# Variants of a 72-Residue Minibinder for a Synechococcus Fibrillin-Domain Protein

Target, a plastid lipid-associated protein/fibrillin conserved domain-containing protein from unclassified Synechococcus: MNQTEQLIELLRKNPKSNLIASLIQEVESCSQVNLDSDADLLKGVWELRWSSSTQPWLKQASWLENIQVLDPQQKKGMNLLRVNGPIGSLAMIAVEAELSVNRDNKVGVQFKKGGWIGPSTNNGWRPKLMKSINQSFPAWLDITAINKTLRICRGNAGTCFALIKRQDLAVTDWIPASPQNVAE

Starting binder, a 72-residue minibinder: MDSDELDQFFRMVLESLERSGYSPEVRRDFRRRFREFRRDNPDMSFGRFIAQILKGQYDLSEEQADRLEFDD

Predicted structure:
């Protein structure tokens, strides 16, 4: 099993492993990211499995999912912090964003709306509260490794994030298809 | 004050965990995280809470997080 496969296995099954930090460095050192040709790998529903940050809401918990939905073709993203439930998504924090894919393997982020979305009722309706966000500064993540399953990125101060693509979740569940690309 | 909106959200999370049959341990873990957070941020509004989440998720500075503004 190569280093990337070992890292993916640990991120899926044992994200508290002390081996993850060193495996990330090894995978990054061997990685050749080129978003000019590989931007399609960004599209997906990504789950945060590990971070070098100690922020409380970034810590792994069996009931908590940190999700990034990315659609670079539409220049849209959505961050979800949601309760993991056996019968579907429950209460969650949602942040909608615009994305820009830059040549230096950076993904710029402009936050647009943020709020909460409550659990679904019997008829499918969800209570929600969304506020507009005014962001007067640039924000971005450096993509340091990416394939069809794994994404490693770093923030401006070097904080590391390791994410796994969720195959059971679809981008279109959260980011509707582009109206200009839809045939009526 | 927007701090009531944050408390409403946390109550909805607890109710969701309870209705979904999560163990008392999971519910205690959430309550502990919320208590620790609220102890350190007693008057935090919902918008400031979202800003702190984004600060962690995007490695923002404290100044950058403080500059995120939320409008109804």
């Amino acid at each position: 099993m190569n280093q990337t496969e070992q890292l993916i296995e640990l991120l899926r099954k044992n994200p508290k492993s002390n081996l993850i930090a060193s495996l990330i460095q090894e995978v990054e050192s061997c990685s050749q990211v080129n978003l000019d040709s590989d931007a399609d790998l960004l599209k997906g529903v990504w789950e945060l499995r590990w971070s070098s940050s100690t922020q409380p809401w970034l810590k792994q918990a069996s009931w908590l999912e940190n999700i990034q939905v990315l659609d670079p073709q539409q220049k849209k993203g959505m961050n979800l912090l949601r309760v993991n439930g056996p019968i579907g998504s429950l209460a969650m924090i949602a942040v909608e964003a615009e994305l820009s894919v830059n040549r230096d393997n950076k993904v710029g982020v402009q936050f647009k709306k943020g709020g909460w979305i409550g659990p679904s009722t019997n008829n499918g309706w969800r209570p929600k509260l969304m506020k507009s966000i005014n962001q007067s500064f640039p924000a971005w993540l450096d993509i340091t490794a990416i394939n069809k399953t794994l994404r490693i990125c770093r923030g401006n101060a070097g904080t590391c994030f390791a994410l796994i693509k969720r195959q059971d979740l679809a981008v279109t569940d959260w980011i509707p298809a582009s109206p200009q690309n839809v045939a009526e | 004050m927007d701090s009531d909106e944050l408390d409403q959200f946390f109550r909805m999370v607890l109710e969701s965990l309870e209705r979904s049959g999560y163990s008392p341990e999971v519910r205690r873990d959430f309550r502990r995280r919320f208590r620790e957070f609220r102890r350190d941020n007693p008057d935090m509004s919902f918008g400031r809470f979202i800003a702190q989440i984004l600060k962690g998720q995007y490695d923002l500075s404290e100044e950058q997080a403080d500059r995120l503004e939320f409008d109804d």

The binding effects and structures described here were computed, not measured in a laboratory. Each variant was built from the working design, the best design so far, and compared with it. A variant became the working design only if it was predicted to be better.

The target site was largely hydrophobic. Target Trp57 and Trp63 lay on one side, Met92, Ile93 and Trp116 near the middle, and Val109, Phe111 and Leu141 around the polar Asn79. Target Lys59 and Lys131 added positive charge, and the loops at 135–138 and 155–159 offered backbone groups. In the starting model, the binder's helices 1 to 3 covered the hydrophobic surface, while its C-terminal strand paired with target residues Ser132 and Asn134.

## 1. Glu5Lys/Gln57Asn

Glu5, in binder helix 1, packed on target Leu129 and formed a salt bridge with Lys131. Gln57, in helix 3, hydrogen-bonded to target Asn66 and Asn79.

By the score, this variant was neither superior nor inferior, so the working design stayed as it was. Asn57 kept both hydrogen bonds, plausibly because it carries the same amide group. Lys5 lost its contacts, and the salt bridge from binder Asp2 to Lys131 disappeared too; like charges probably disfavored Lys5 beside Lys131. The contacts do not explain why these losses carried no predicted cost.

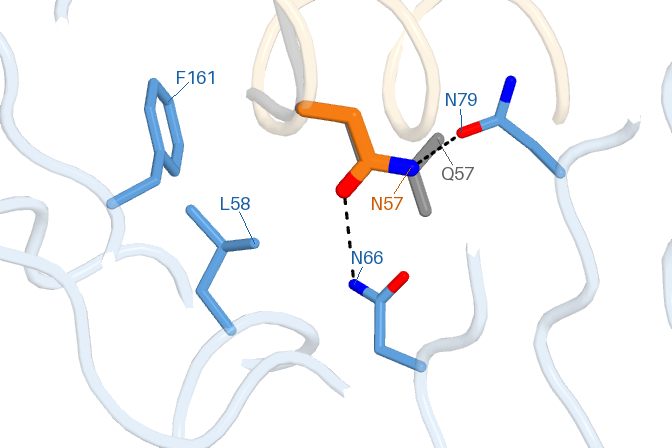
Gln57Asn, with the old side chain in gray, the new one in orange and target residues, including Asn66 and Asn79, in blue. Each close-up shows one of several predicted models, with close polar atoms joined by dashes; only those that persist from model to model count as bonds in the text.

## 2. Phe30Asn/Arg33Ala

Both mutations fell in helix 2. Phe30 packed on target Trp57 and Trp63, while Arg33 had no steady target contact.

Affinity was expected to be about unchanged, and the working design was kept. Asn30 still packed on Trp63 but lost Trp57, and Ala33 made no steady contact. The remaining Trp63 contact may have been enough, suggesting that a large aromatic was not essential at position 30.

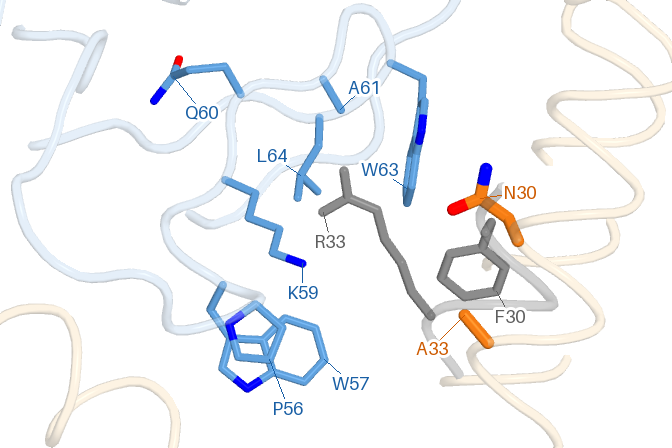
Phe30Asn and Arg33Ala near target Trp57 and Trp63.

## 3. Phe9Tyr/Phe49Val/Tyr58Ile

Phe9, in helix 1, packed on target Met92, Ile93 and Trp116. In helix 3, Phe49 packed on Trp57 and Ile93, while Tyr58 packed on Asn79, Val109, Phe111 and Leu141 and hydrogen-bonded to Asn79.

The variant was far inferior by the score and was set aside. Tyr9 kept its predecessor's contacts, but Val49 made only a slight contact with Ile93. Ile58 held the hydrophobic neighbors and lost Asn79, as expected for a side chain that cannot hydrogen-bond. Binder Leu17 and Tyr22 also lost contacts with Trp63, so the drop cannot be assigned to one mutation.

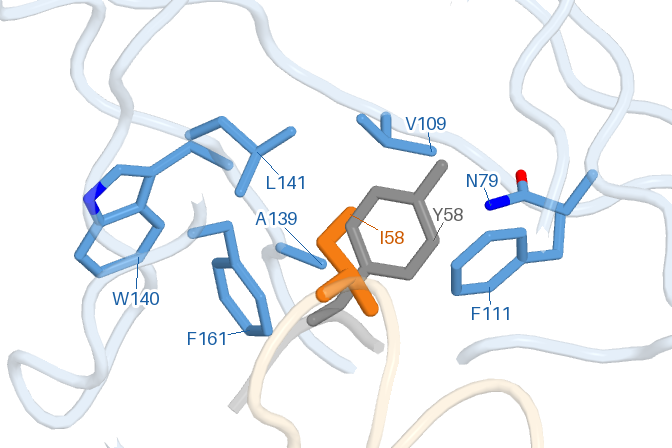
Tyr58Ile beside target Asn79, Val109, Phe111 and Leu141.

## 4. Phe9Val/Leu17Val

These helix 1 mutations shortened two hydrophobic side chains. Phe9 touched target Met92, Ile93 and Trp116; Leu17 packed on Trp63 and Val83.

The score showed no meaningful change, and the working design remained in place. Val9 kept only Trp116, and Val17 made weak contacts with Val83 and Leu90. Elsewhere, binder Tyr22 gained Pro86, Phe37 gained Trp57 and Phe46 gained Leu129. Those new hydrophobic contacts may have offset the smaller side chains.

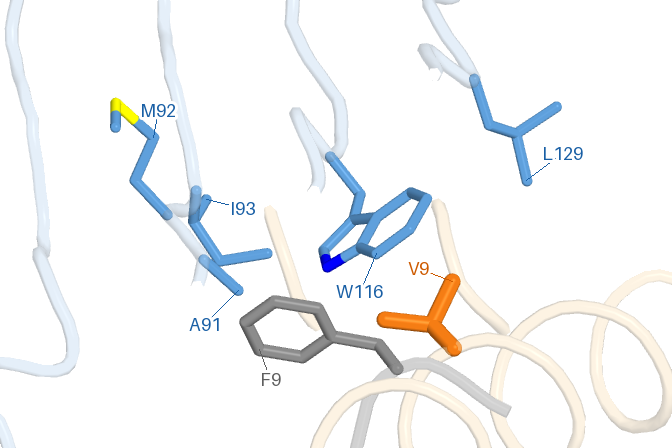
Phe9Val near target Met92, Ile93 and Trp116.

## 5. Leu14Asp/Asp29Glu/Gln64Glu

Leu14 in helix 1 and Asp29 in helix 2 had no steady target contacts. Gln64, in helix 4, packed on target Phe137.

This variant was expected to match the working design, which was retained. Glu64 still packed on Phe137, and the other two positions remained without steady contacts. The unchanged contact pattern probably accounts for the flat result.

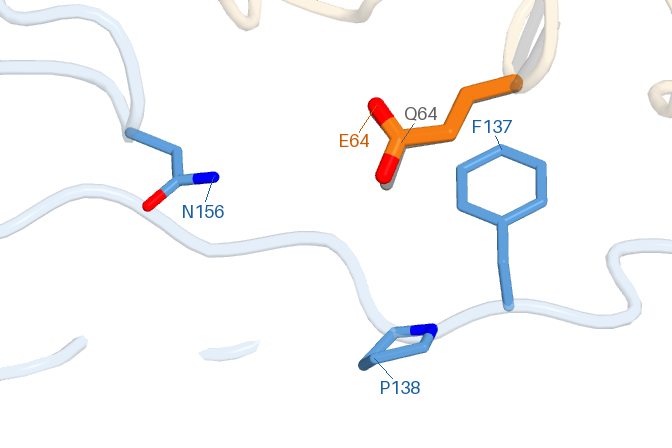
Gln64Glu beside target Phe137.

## 6. Phe30Tyr/Arg33Glu

Here helix 2 changed again: Phe30 packed on target Trp57 and Trp63, and Arg33 had no steady contact.

No real difference in affinity was expected, so the working design carried on. Tyr30 packed on Trp63 and Val83 instead, while Glu33 stayed without contact. Binder Phe37 picked up Trp57, but Asp2 lost its salt bridge with Lys131 and Leu17 lost Trp63. Keeping an aromatic ring probably preserved packing at position 30, while gains and losses elsewhere may have balanced.

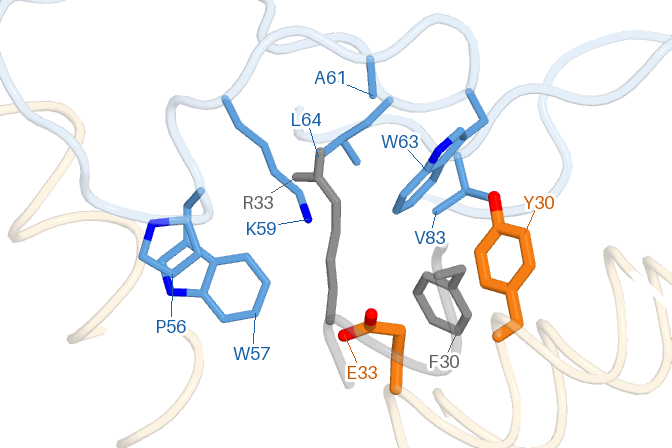
Phe30Tyr and Arg33Glu, with target Trp57, Trp63 and Val83 among the residues drawn.

## 7. Phe30Val/Phe37Asn/Phe70Asn

Three phenylalanines were replaced. In helix 2, Phe30 packed on target Trp57 and Trp63, while Phe37 made a slight contact with Trp57. Phe70, in the C-terminal strand, packed on Lys131 and Ile133.

The predicted loss was large, and the variant was discarded. Val30 kept only Trp63, while Asn37 and Asn70 made no steady contact. The Asp2 salt bridge with Lys131 was also lost. Less hydrophobic surface is a likely contributor, but the three mutations cannot be separated.

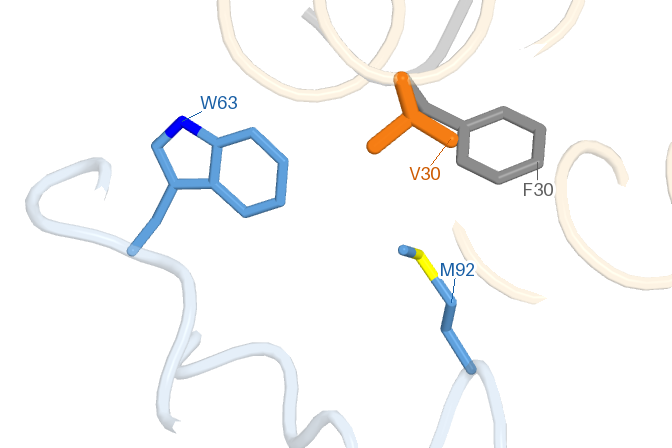
Phe30Val near target Trp63 and Met92, with the old binder laid onto the new pose.

## 8. Tyr22His/Val26Leu/Asp59Glu

Tyr22, in the loop after helix 1, packed on target Trp63 and Asn84 and hydrogen-bonded to the Asn84 backbone. Val26, in helix 2, packed on Trp63. Asp59, in the loop after helix 3, packed on Gly155, Ala157 and Thr159 and hydrogen-bonded to Thr159 and to the backbone of residues 156–159.

This variant was inferior by the score, leaving the working design in place. His22 moved to Gly85, Pro86 and Leu90, and Leu26 kept Trp63. Glu59 retained only packing on Gly155. Glutamate has the same charge as aspartate but is longer, so size may have mattered at position 59.

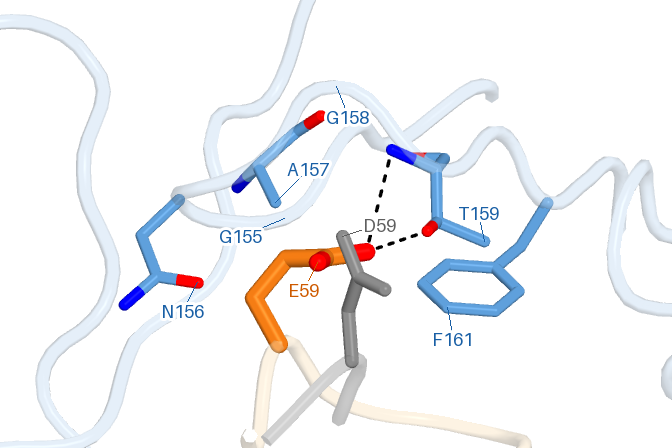
Asp59Glu beside the target loop from Gly155 to Thr159.

## 9. Tyr22Arg/Asp29Ser/Ala65Val

Tyr22 packed on target Trp63 and Asn84 and hydrogen-bonded to the Asn84 backbone. Asp29 in helix 2 and Ala65 in helix 4 made no steady contacts.

Predicted affinity was essentially level, and the working design was not replaced. Arg22 kept the hydrogen bond to the Asn84 backbone but lost the packing. Ser29 made a slight contact with Trp63, Val65 made none, and binder Arg33 gained Trp57. The retained hydrogen bond may have helped offset the lost aromatic contact.

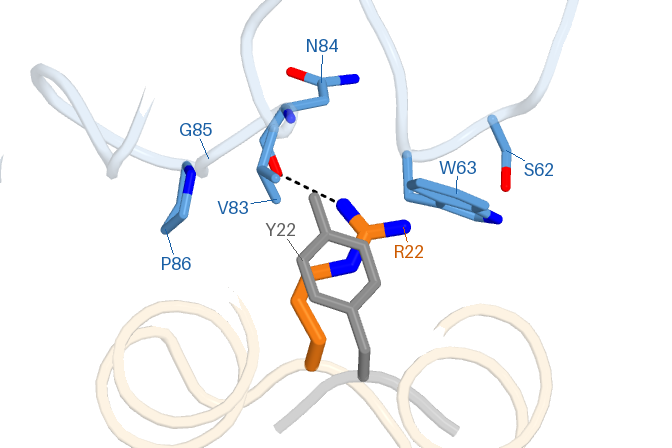
Tyr22Arg near target Trp63 and Asn84.

## 10. Phe9Trp/Tyr58Trp/Gln64Asp

Phe9 packed on target Met92, Ile93 and Trp116. Tyr58 combined a hydrogen bond to Asn79 with packing on Asn79, Val109, Phe111 and Leu141, and Gln64 packed on Phe137.

The variant ranked level with the working design, which was kept. Trp9 lost Met92, and Asp64 kept Phe137. Trp58 preserved every contact of Tyr58 and added Trp140. Tryptophan is aromatic and can also hydrogen-bond, which probably explains why it suited this mixed pocket.

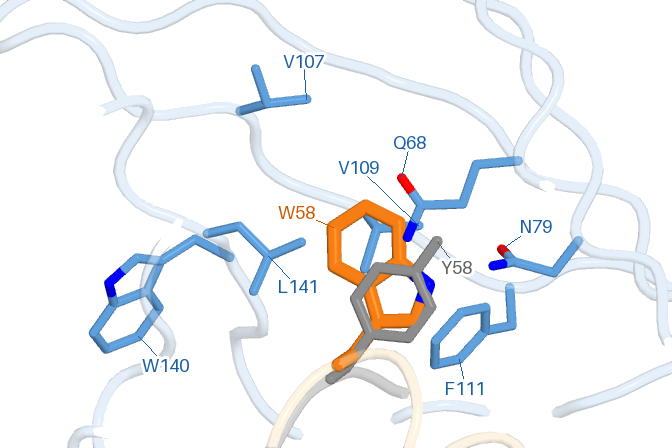
Tyr58Trp with target Asn79, Val109, Phe111, Trp140 and Leu141.

## 11. Phe46Trp/Gln57Tyr/Phe70Tyr

In helix 3, Phe46 packed on target Ile93, Gly115 and Trp116, and Gln57 hydrogen-bonded to Asn66 and Asn79. Phe70, in the C-terminal strand, packed on Lys131 and Ile133.

This combination was expected to reduce affinity and was not adopted. Trp46 lost Ile93, and Tyr70 lost Lys131. Tyr57 packed on Leu58, Asn66 and Asn79 but kept only the hydrogen bond to Asn66. The bulkier ring may have gained packing at the expense of polar contact, although the result belongs to all three mutations.

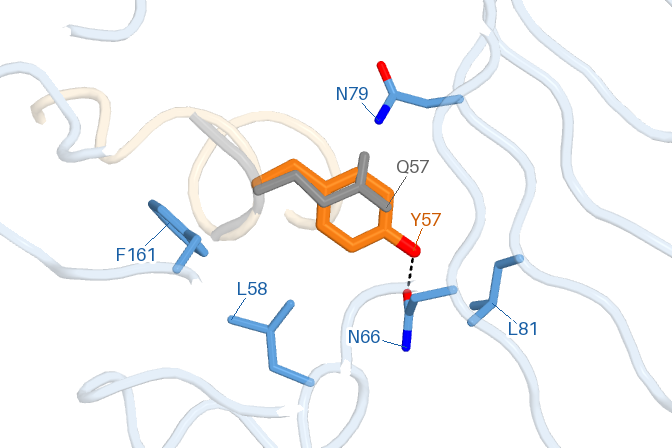
Gln57Tyr near target Leu58, Asn66 and Asn79.

## 12. Leu54Tyr/Asp59His/Phe70Met

Leu54, in helix 3, packed on target Val95 and Phe111. Asp59 made its network of contacts with residues 155–159, and Phe70 packed on Lys131 and Ile133.

The score placed this variant below the working design, which stayed unchanged. Tyr54 swapped Phe111 for Asn79, and Met70 swapped Ile133 for Gly114. His59 packed on Trp140 and Gly155 and hydrogen-bonded to Asp142, with a backbone-to-backbone hydrogen bond to Trp140. Losing aspartate's negative charge may have weakened its fit to the 155–159 loop, but the cause was not isolated.

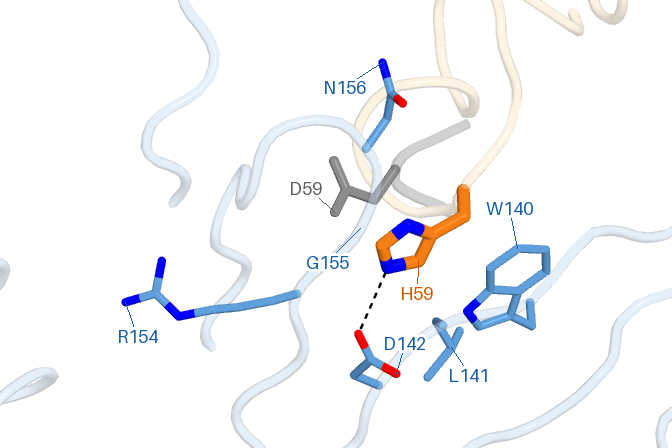
Asp59His near target Trp140, Asp142 and Gly155, with the old binder laid onto the new pose.

## 13. Arg19Met/Tyr58Arg/Phe70Ala

Arg19, in helix 1, made a slight contact with target Pro119. Tyr58 occupied the pocket around Asn79, Val109, Phe111 and Leu141, and Phe70 packed on Lys131 and Ile133.

A large loss of affinity was expected, so the variant was rejected. The binding pose could not be predicted with confidence, leaving no reliable new contacts to interpret. Placing a charged arginine among hydrophobic residues is a plausible problem, but the other mutations may also have contributed.

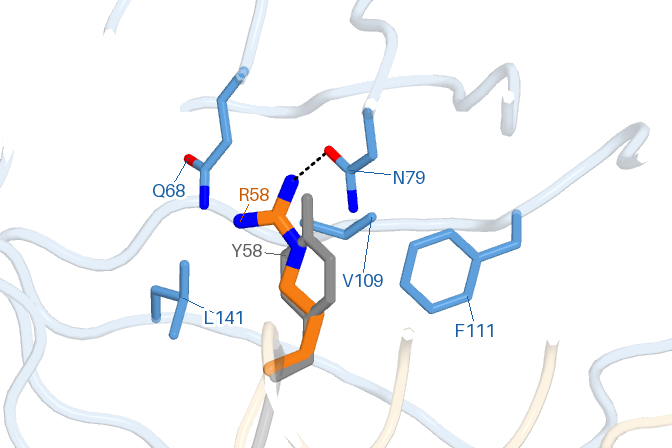
Tyr58Arg beside target Asn79, Val109, Phe111 and Leu141.

## 14. Gln57Asp/Gln64Met

Gln57 hydrogen-bonded to target Asn66 and Asn79 from helix 3. Gln64 packed on Phe137 from helix 4.

This variant was superior by the score and became the working design. Asp57 kept both hydrogen bonds and added a salt bridge with target Lys59, while Met64 still packed on Phe137. Binder Val13 gained Trp63, Arg19 gained Pro119 and Arg33 gained Trp57, though Phe49 lost Trp57. The new pairing of opposite charges probably helped, but the two mutations were not tested apart.

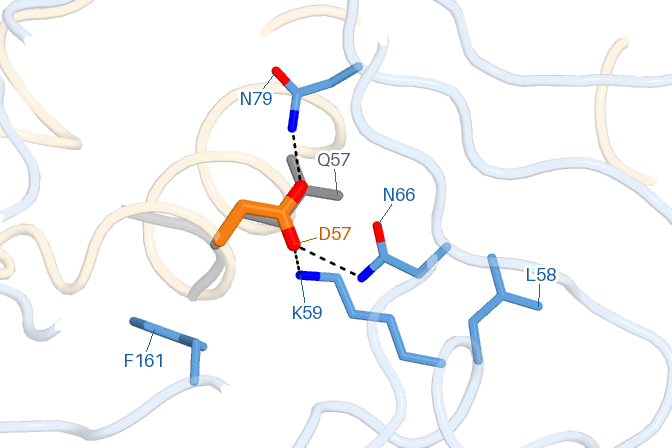
Gln57Asp with target Lys59, Asn66 and Asn79.

## 15. Met12Gly/Ser20Ala/Phe30Asn

In the new working design, Met12 in helix 1 packed on target Trp116, Pro119 and Pro127. Ser20, also in helix 1, made slight contacts with Gly85, Pro86 and Leu90. Phe30, in helix 2, packed on Trp57 and Trp63.

The combination was expected to enhance affinity and replaced the working design. Gly12 made only slight contacts with Ala91 and Pro119, while Ala20 still lay lightly against its neighbors. Asn30 packed on Trp63 and hydrogen-bonded to it. Binder Phe34 gained both Trp57 and Trp63, and Gln8 gained Trp116. Smaller side chains may have allowed this rearrangement, but no single mutation can be credited.

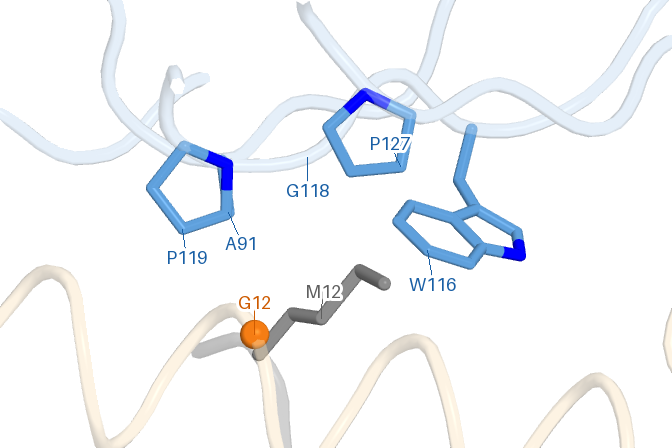
Met12Gly near target Ala91, Trp116, Pro119 and Pro127.

## 16. Val13His/Arg19Val/Gln52Val

Val13, in helix 1, packed on target Trp63. Arg19 packed on Leu90 and Pro119 and hydrogen-bonded to the Ser120 backbone. Gln52, in helix 3, made a slight contact with Pro56.

This variant was far inferior by the score, and the working design was kept. His13 still reached Trp63 and Val52 packed on Trp57, but Val19 made no steady contact. Binder Gln8, Phe9 and Glu15 also lost contacts with Trp116, Met92 and Pro119, respectively. Valine's inability to replace arginine's hydrogen bond may have contributed to the loss.

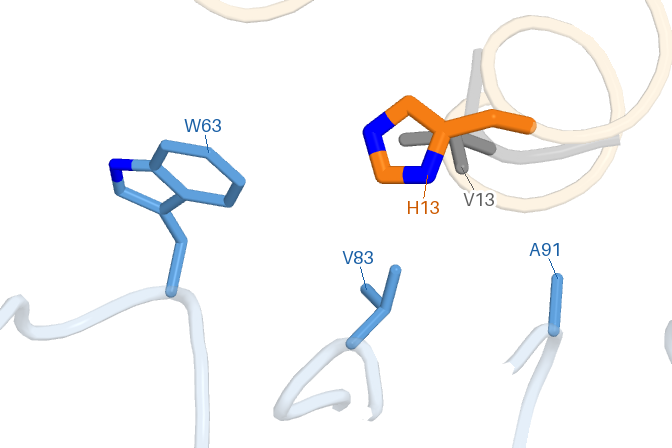
Val13His near target Trp63, Val83 and Ala91.

## 17. Glu5Ser/Asp57Tyr

Glu5 packed on target Leu129 and formed a salt bridge with Lys131. Asp57 paired with Lys59 and hydrogen-bonded to Asn66 and Asn79.

Affinity was expected to fall, and the working design was retained. Ser5 made only slight contacts with Trp116 and Leu129. Tyr57 packed on Leu58, Asn66 and Asn79 and kept the hydrogen bond to Asn66. Both mutations removed a negative charge facing a target lysine, a likely contributor to the decline. Asn30 also lost its hydrogen bond to Trp63, and Phe34 lost both tryptophans.

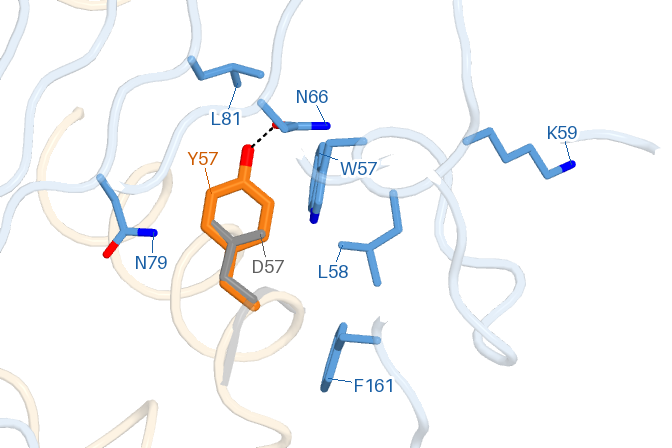
Asp57Tyr with target Leu58, Lys59, Asn66 and Asn79.

## The final design

The best design overall was the variant from section 15. It carried Met12Gly, Ser20Ala, Phe30Asn, Gln57Asp and Gln64Met relative to the start, and was predicted to be far superior to it.

Final binder: MDSDELDQFFRGVLESLERAGYSPEVRRDNRRRFREFRRDNPDMSFGRFIAQILKGDYDLSEEMADRLEFDD

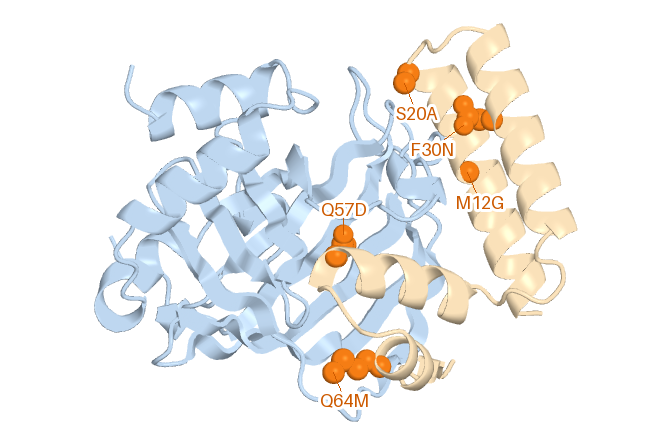
The whole final complex, with the target in pale blue, the binder in pale orange and the side chains that differ from the start shown as orange spheres.

## What this target wants from a binder

The predictions favor a broad hydrophobic face with polar groups at a few specific places. Around target Trp57 and Trp63, binder Phe34, Phe37 and Val13 supplied packing in the final model. Position 30 tolerated asparagine or tyrosine, so its neighbors appear able to share the work. Near Met92, Ile93 and Trp116, position 9 accepted valine or tryptophan without a clear predicted cost.

Position 58 favors an aromatic side chain that can also hydrogen-bond: tyrosine and tryptophan held up, whereas isoleucine and arginine appeared only in much weaker combinations. At position 57, aspartate is the best-supported choice, facing Lys59, Asn66 and Asn79. Asparagine was tolerated in the starting background, while tyrosine appeared in two inferior variants.

Aspartate is the safest choice at position 59, facing the 155–159 loop, since glutamate and histidine both came with losses. Phenylalanine is likewise prudent at position 70, where every replacement tested accompanied a decline. Glu5 suits Lys131, although its replacement by lysine was not always costly. Position 64 seems permissive, as every side chain tried there kept its contact with Phe137.

The predictions advise against putting charge into the pocket around Val109 and Phe111, stripping away several aromatics at once, or removing Arg19 near Pro119 and Ser120. Most of these lessons come from combined mutations, so they are best treated as starting hypotheses and tested one change at a time.